Side-chain changes in a nanobody against a Chloroflexota thioesterase

Target thioesterase: MREFRYQHEIEVRYGDLDPQGHVNNAKFFTYVEQARISYVIDLGLWEGKSFFDIGFILAEARLTFDSPIHFGQKPQVNVRVSRMGNKSLTMEYLLLDAESGEKFASGESVLVTYDYRSQTAIPIPESWRKVIEEFEGITEEK

Starting nanobody: QVQLVESGGGLVQPGRSLRLSCAASGYEVSYYIMAWYRQAPGKQRELVASITFRGHEYYADSVKGRFTISRDNGKNTVYLQMNSLKPEDTAVYYCNVLADNYWGQGTQVTVSS

In silico complex, binder last:
């Protein structure tokens, strides 16, 4: 497996905590979403000019929770694209404490490229595919 | 016309440092993912380091901790600081926009005793 080449740091907010003082497990999905969006924007895959342009729709997401996140810790979401299909891609996530390296969670999501104007799934644009493949070091066999 | 001109290469002894420069004209480097690649004789071109729109840096394992990519938007220039150079770093170094198909001449770096 290729290394993770992209990281996004998360600020734990007081409102993220459950009554037991741990980050609510549902918030882990929010942290992952923030990291996914950061990845996409930072690689130029979504220009953010209109919600009616080409984008990604989340088709599936799953997380395995390994340990709780406490207030004051600094979660870091490692993000990579592990697989690219014709109209979809799989992202993998690894949530670590930025300071200690403690593993909080891991998981993946499936994203579908979507044209909001035509309201259809579309093939991943070739320019997007090339950027992702080059950034991730993916060599596609023909 | 968009141009990227690499400079700063040379012949150096192992353990020394070099700073490569990539001067851009025709576009602003701050709007692109900028990257340094290298190609040794008989090998495929490989990504060495990249810097994203918001300054996220990536380094290949072979250079991590020794090389630093940076960007000076005021000079429209991208740099690669190469410290603790090894013979394995000998290659032609290229600057480019990530995944772009157009390559300049590059700059030769030779690390030899």
């Amino acid at each position: 497996m290729r290394e993770f080449r992209y990281q996004h740091e998360i600020e734990v907010r007081y409102g993220d905590l459950d009554p037991q003082g741990h980050v609510n497990n549902a918030k882990f999905f929010t942290y992952v979403e923030q990291a996914r969006i950061s990845y996409v924007i930072d690689l130029g895959l979504w220009e953010g000019k209109s919600f009616f342009d080409i984008g990604f729709i989340l088709a599936e997401a799953r997380l395995t929770f390994d340990s709780p996140i406490h207030f004051g810790q600094k979660p870091q979401v490692n993000v990579r694209v592990s697989r690219m299909g014709n109209k979809s891609l799989t992202m993998e996530y690894l949530l670590l404490d930025a300071e200690s390296g403690e593993k909080f969670a891991s998981g993946e999501s499936v994203l579908v490229t979507y044209d909001y104007r035509s309201q259809t799934a579309i093939p991943i644009p070739e320019s997007w595919r090339k950027v992702i493949e080059e950034f991730e070091g993916i060599t596609e066999e023909k | 016309q968009v141009q990227l001109v690499e400079s700063g290469g040379g012949l150096v002894q192992p353990g020394r440092s070099l700073r490569l420069s990539c001067a851009a004209s025709g576009y602003e480097v701050s709007y692109y993912i900028m990257a340094w690649y290298r190609q040794a004789p008989g090998k495929q071109r490989e990504l060495v380091a990249s810097i994203t729109f918001r300054g996220h840096e990536y380094y290949a394992d072979s250079v991590k901790g020794r090389f630093t990519i940076s960007r000076d938007n005021g000079k429209n220039t991208v740099y690669l600081q190469m410290n603790s150079l090894k013979p394995e770093d000998t290659a032609v170094y290229y600057c480019n926009v990530l995944a772009d198909n157009y390559w300049g001449q590059g700059t030769q770096v030779t690390v030899s005793s």

The site examined comprised a strand (target Tyr6 to Glu9), the loop before it (Glu3 to Arg5), two helical patches (Ile41 to Leu43; Val131, Glu134 and Phe135) and nearby loop residues. Numbering runs sequentially along each chain, without an antibody scheme, and all changes were in the nanobody. Every structure was computed, and every effect came from comparing predicted interfaces, with nothing measured. The starting nanobody, which had no reliable docking position, served as the first lead.

1. R54Q+Y58G+A99F weakened predicted binding. It removed a charge and an aromatic ring from CDR2 and enlarged a CDR3 residue. Neither this design nor the start docked convincingly, so no contact explained the difference.

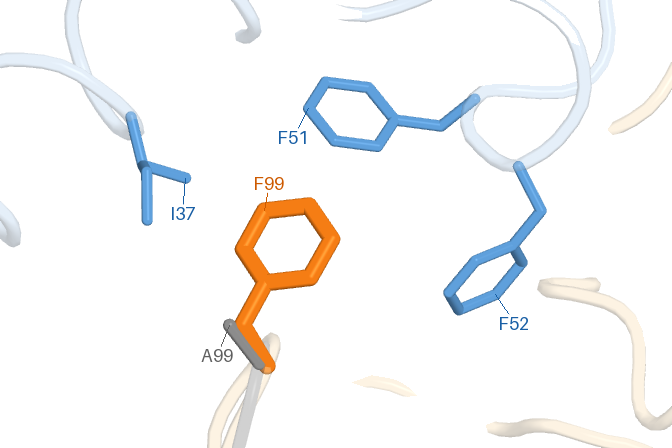
A99F near target Ile37, Phe51 and Phe52, with the old binder laid onto the new pose; in close-ups, old side chains are gray, new ones orange and target residues blue. Only one of the repeated predictions is pictured each time, with dashes for its possible hydrogen bonds; the text follows the consensus of the predictions, so the two can differ.

2. Y58Q alone also gave weaker predicted binding. A flexible amide replaced the CDR2 ring, but the placement stayed uncertain and the cause could not be traced.

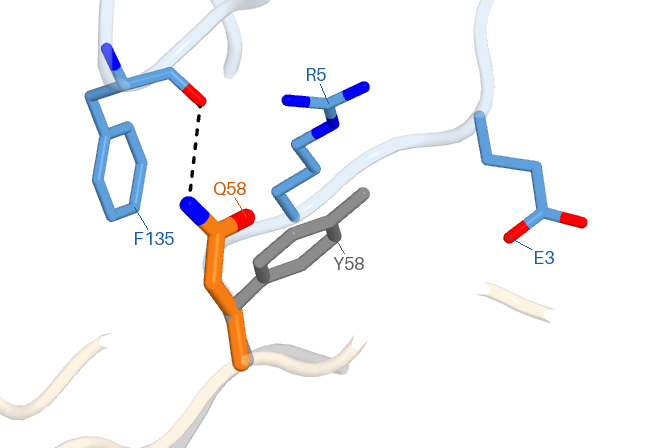
Y58Q with target Glu3, Arg5 and Phe135.

3. With I33L+S50D+A99V, predicted binding was weaker. These changes, one in each CDR, again yielded no dependable complex to interpret, and the start remained the current lead.

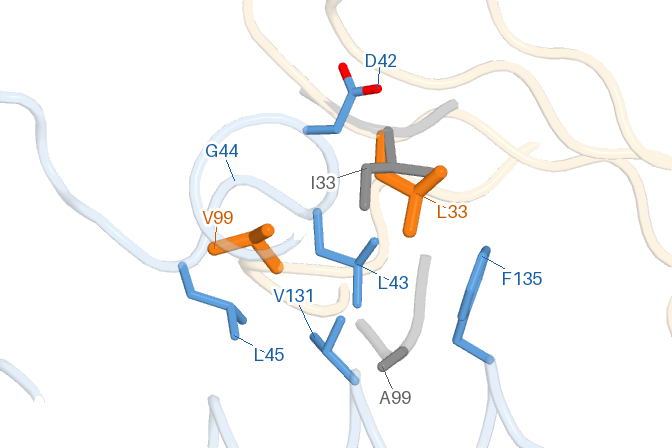
A99V and I33L near target Asp42, Leu43, Val131 and Phe135, with the old binder laid onto the new pose.

4. Y58W strengthened predicted binding and became the current lead. A defined pose emerged, with binder Trp58 lying against target Arg5. The broad indole ring probably offered arginine's long, flat-tipped side chain a better surface than tyrosine or glutamine had.

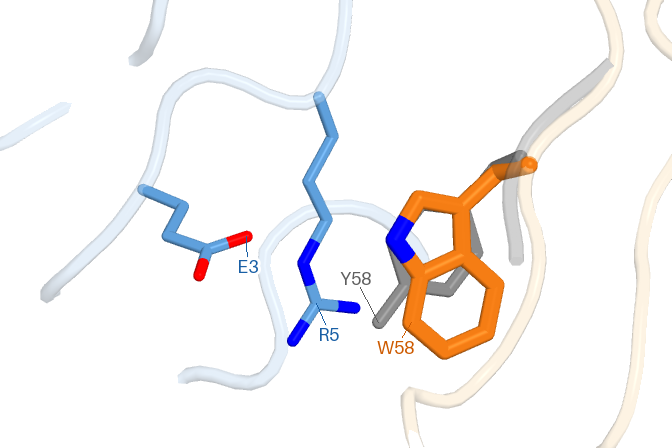
Y58W with target Glu3 and Arg5.

5. L98V made predicted binding much weaker. In CDR3, Leu98 had rested on target Glu134 and Phe135, and with valine the pose became unreliable. The shorter side chain may have failed to reach that helix in this arrangement.

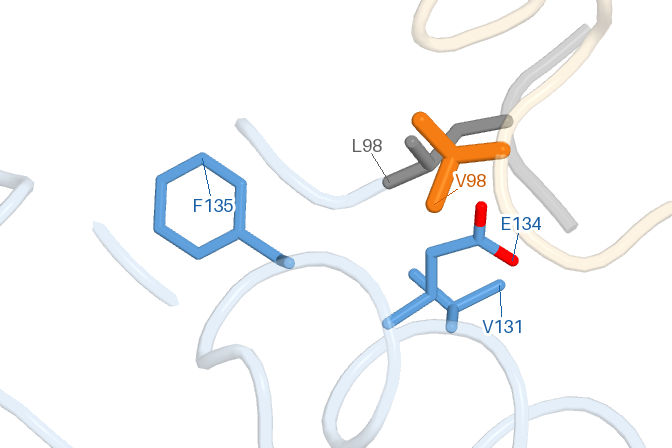
L98V with target Val131, Glu134 and Phe135.

6. Predicted binding was far weaker after T52N. Thr52, in CDR2, had packed against target Asp42 and hydrogen-bonded to it. Asparagine can also donate such a bond, but its different geometry apparently did not suit this pose, which was lost.

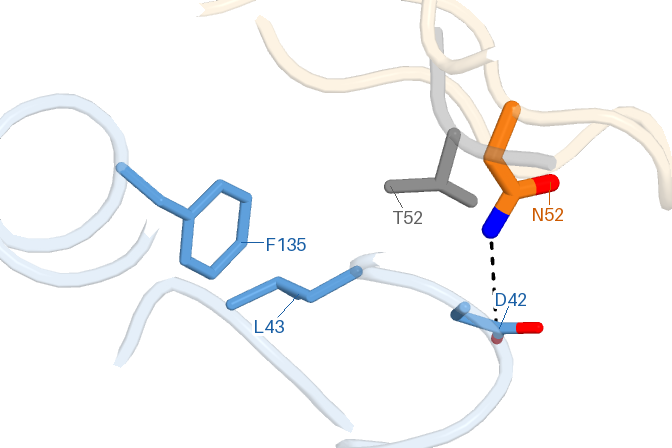
T52N with target Asp42, Leu43 and Phe135.

7. H56T+L98I led to much weaker predicted binding. Binder His56 had touched target Tyr6 and hydrogen-bonded to both the backbone and side chain of Gln7, while Leu98 had met Glu134 and Phe135. No clear pose survived, and either change could have been responsible.

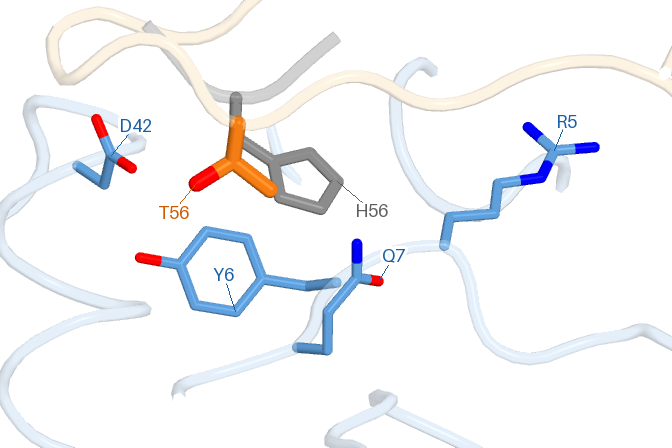
H56T with target Arg5, Tyr6, Gln7 and Asp42.

8. I33E+F53N+H56W also left predicted binding far weaker. Binder Ile33 had contacted target Leu43, Phe53 had lain on Ile41 and Asp42, and His56 had bonded to Gln7. Placing a carboxylate near leucine and aspartate was plausibly costly, but the loss of a settled pose could not be assigned to one change.

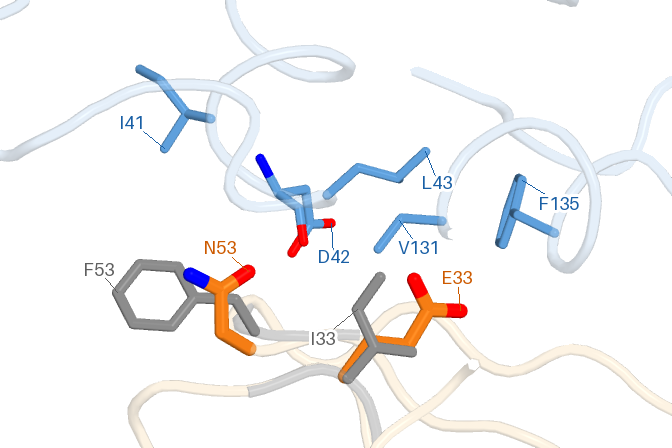
I33E and F53N near target Ile41, Asp42 and Leu43, with the variant laid onto the earlier design's pose.

9. I33L+T52N+L98V made predicted binding much stronger and became the current lead. The nanobody shifted: Leu33 met target Asp42 and Phe135 instead of Leu43, Val98 covered Leu43 and Phe135, and Asn52 only grazed Tyr6 and Asp42. In the binder framework, Arg45 gained a salt bridge to target Glu134, and Leu47 settled against Arg5 and Phe135. Binder Tyr37 and Arg54 lost hydrogen bonds to Glu134 and Asp42 respectively, and Phe53 left Ile41. Two of these changes had been harmful alone, so their effect evidently depended on their partners, probably through the new pose.

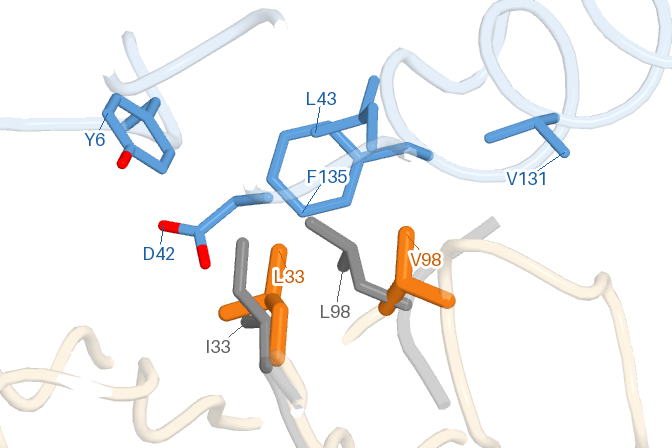
I33L and L98V near target Asp42, Leu43 and Phe135, with the old binder laid onto the new pose.

10. Under L33H+R54S+V98T, predicted binding became far weaker. The pose moved again. Binder His33 added a contact with target Tyr6, but Ser54 lacked arginine's hydrogen bonds to Tyr6 and Ser38, Thr98 kept Leu43 without Phe135, and Ala99 left Leu43. More polar side chains may have matched this hydrophobic patch poorly, although the changes were not separated.

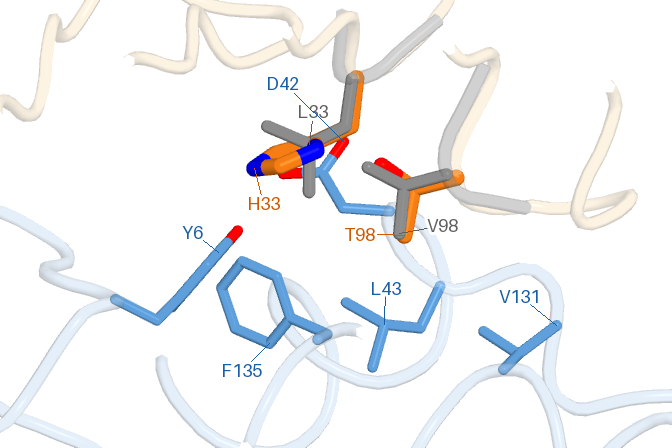
L33H and V98T with target Tyr6, Asp42, Leu43 and Phe135.

11. N52Q gave stronger predicted binding and took over as the current lead. One methylene longer, binder Gln52 packed against target Tyr6 and hydrogen-bonded to the Gln7 backbone, suggesting that asparagine had lacked reach. Binder Trp58 switched its hydrogen bond from the target Phe4 backbone to Glu3, and Lys64 formed a salt bridge with Glu3. Binder Ala99 traded its Leu43 contact for a main-chain hydrogen bond with Asp42, while Phe53 came away from Asp42.

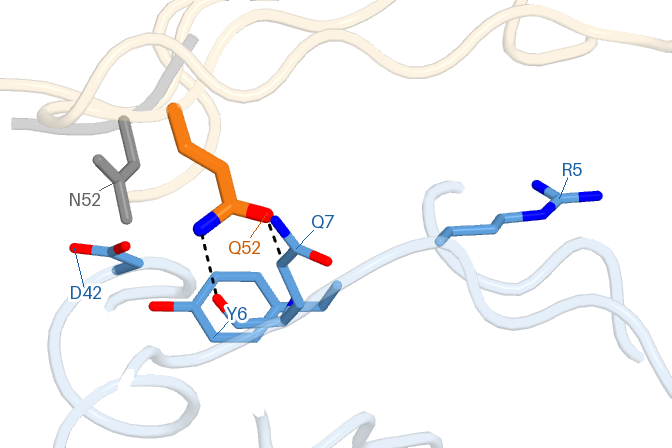
N52Q with target Arg5, Tyr6, Gln7 and Asp42.

12. S50P left predicted binding essentially unchanged and was not kept. Ser50, in CDR2, had only brushed target Arg5 and Phe135. Proline packed against Phe135, but binder Trp58 lost its packing against Glu3, perhaps cancelling the gain.

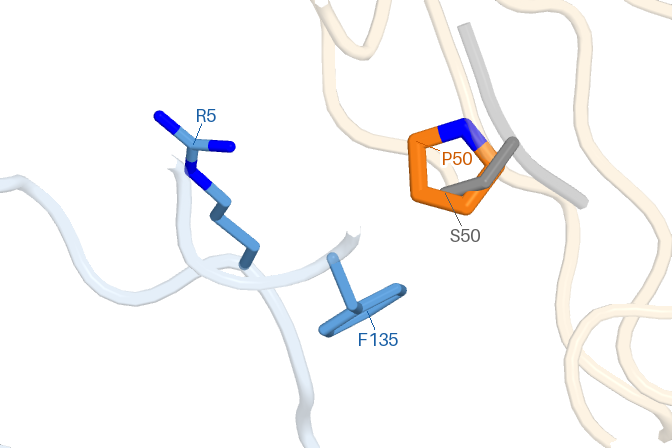
S50P with target Arg5 and Phe135.

13. S50R weakened predicted binding greatly. Binder Arg50 hydrogen-bonded to target Gln7 and the Arg5 backbone, and Tyr37 and Trp58 gained bonds to the target main chain. However, the links from Trp58 and Lys64 to Glu3 vanished, as did the bond from Ala99 to Asp42. The long, charged side chain seemed to displace interactions worth more than those it added.

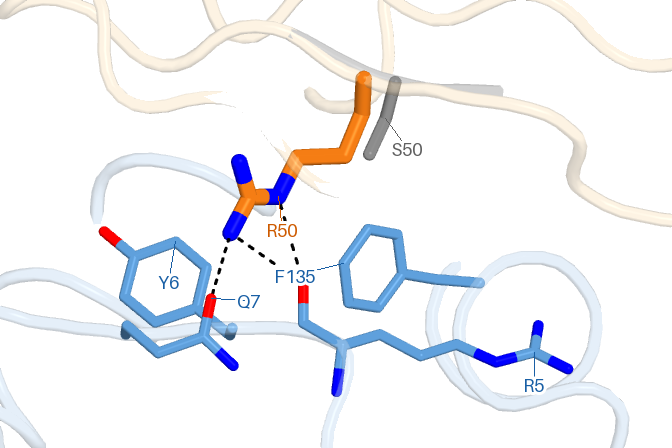
S50R with target Arg5, Tyr6, Gln7 and Phe135.

14. For L33F+V98A+N101H, predicted binding was much weaker. Binder Phe33 kept target Asp42 and Phe135 and added Tyr6, Ala98 still touched Leu43, and His101 met Val131 as asparagine had. With the same partners retained, the contacts did not account for the decline.

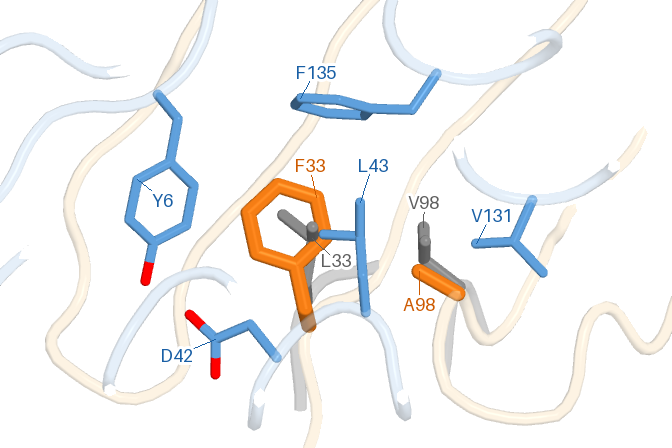
L33F and V98A with target Tyr6, Asp42, Leu43 and Phe135.

15. Q52F+A99P produced far weaker predicted binding. The design had no trustworthy pose. Phenylalanine could not reproduce the hydrogen bond from binder Gln52 to target Gln7, and proline, lacking a backbone NH, may have disrupted the pairing with Asp42. Either could have mattered.

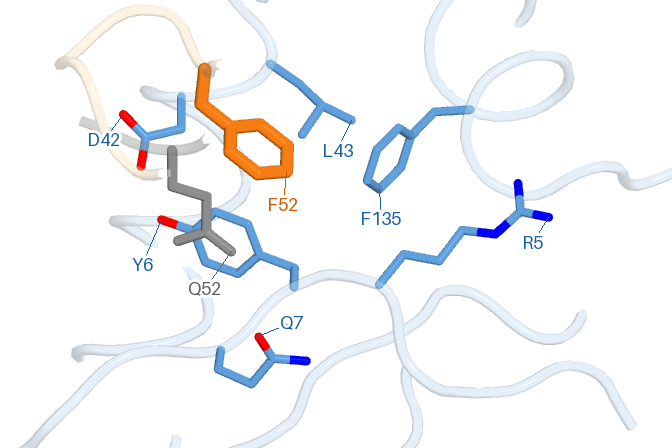
Q52F with target Arg5, Tyr6, Gln7 and Asp42.

16. Predicted binding was again much weaker with S50I+Q52N+V98T. The design undid the helpful lengthening at binder position 52, enlarged residue 50 and put a hydroxyl where Val98 had met target Leu43. Its placement became uncertain, with the share of each change unknown.

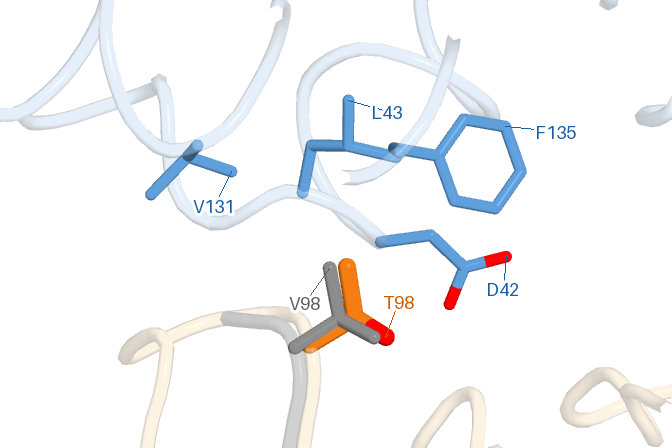
V98T with target Asp42, Leu43, Val131 and Phe135.

17. L33F+S50D+N101S resulted in far weaker predicted binding. Binder Leu33 and Ser50 had both bordered target Phe135, and Asn101 had touched Val131. Added bulk or a carboxylate beside that ring might have been unfavorable, but no reliable complex remained to show it.

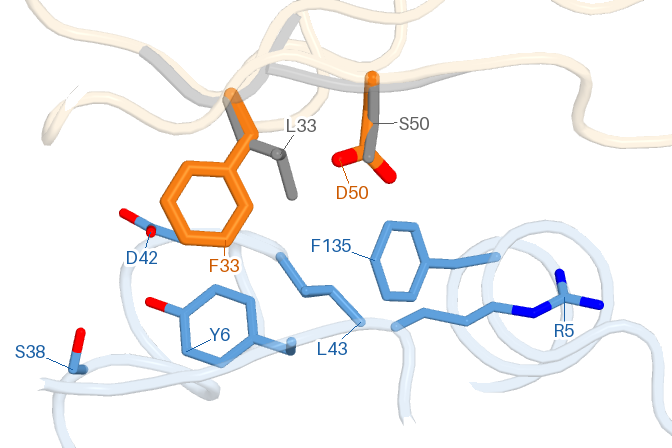
L33F and S50D near target Arg5, Asp42 and Phe135, with the variant laid onto the earlier design's pose.

18. F53S+A99S strengthened predicted binding and became the current lead. Neither phenylalanine nor serine at binder position 53 made a lasting target contact, and Ser99 kept alanine's main-chain bond with target Asp42. The contacts therefore left the gain unexplained.

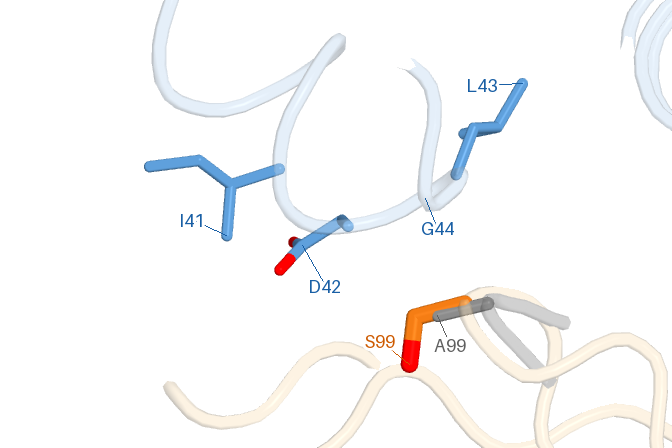
A99S with target Ile41, Asp42, Leu43 and Gly44.

That design was the best overall, carrying I33L+T52Q+F53S+Y58W+L98V+A99S. Its interface was modelled with confidence, and its predicted binding was far stronger than that of the start.

Final nanobody: QVQLVESGGGLVQPGRSLRLSCAASGYEVSYYLMAWYRQAPGKQRELVASIQSRGHEWYADSVKGRFTISRDNGKNTVYLQMNSLKPEDTAVYYCNVVSDNYWGQGTQVTVSS

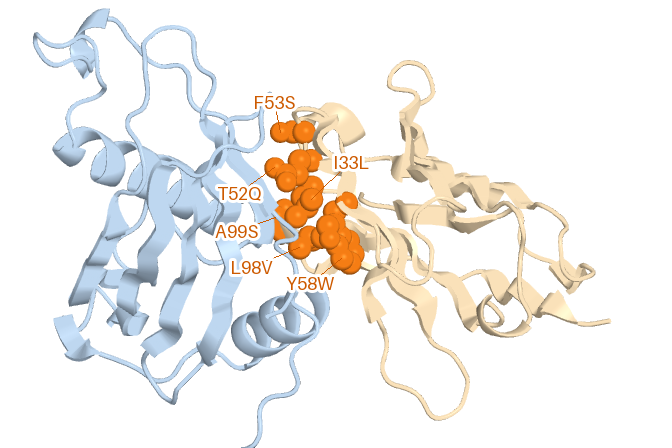
The whole final complex, with the target pale blue, the binder pale orange and side chains that differ from the start as orange spheres.

The predictions favored medium-sized aliphatic side chains at the hydrophobic patch: binder Leu33 against target Tyr6, Asp42 and Phe135, Leu47 against Phe135, and Val98 against Leu43. Along the target strand and its preceding loop, they favored an amide long enough to reach the Gln7 backbone (binder Gln52), His56 bonding to Gln7, and a large aromatic ring on Arg5 (binder Trp58). Binder Arg45 and Lys64 supplied positive charges for target Glu134 and Glu3, although binder Asp61 lay close to the like charge of Glu3. Binder Ser99 paired with the Asp42 backbone, while Tyr37 and Asn101 rested on target Glu134 and Val131.

The predictions argued against arginine at binder position 50, where compact serine or proline was tolerated. Less firmly, because these changes came in groups, they disfavored polar or aromatic residues at 33, threonine or alanine at 98, replacement of His56, and proline at 99. Positions 33, 52 and 98 were best judged together, since changes that weakened predicted binding alone belonged to a combination that greatly strengthened it.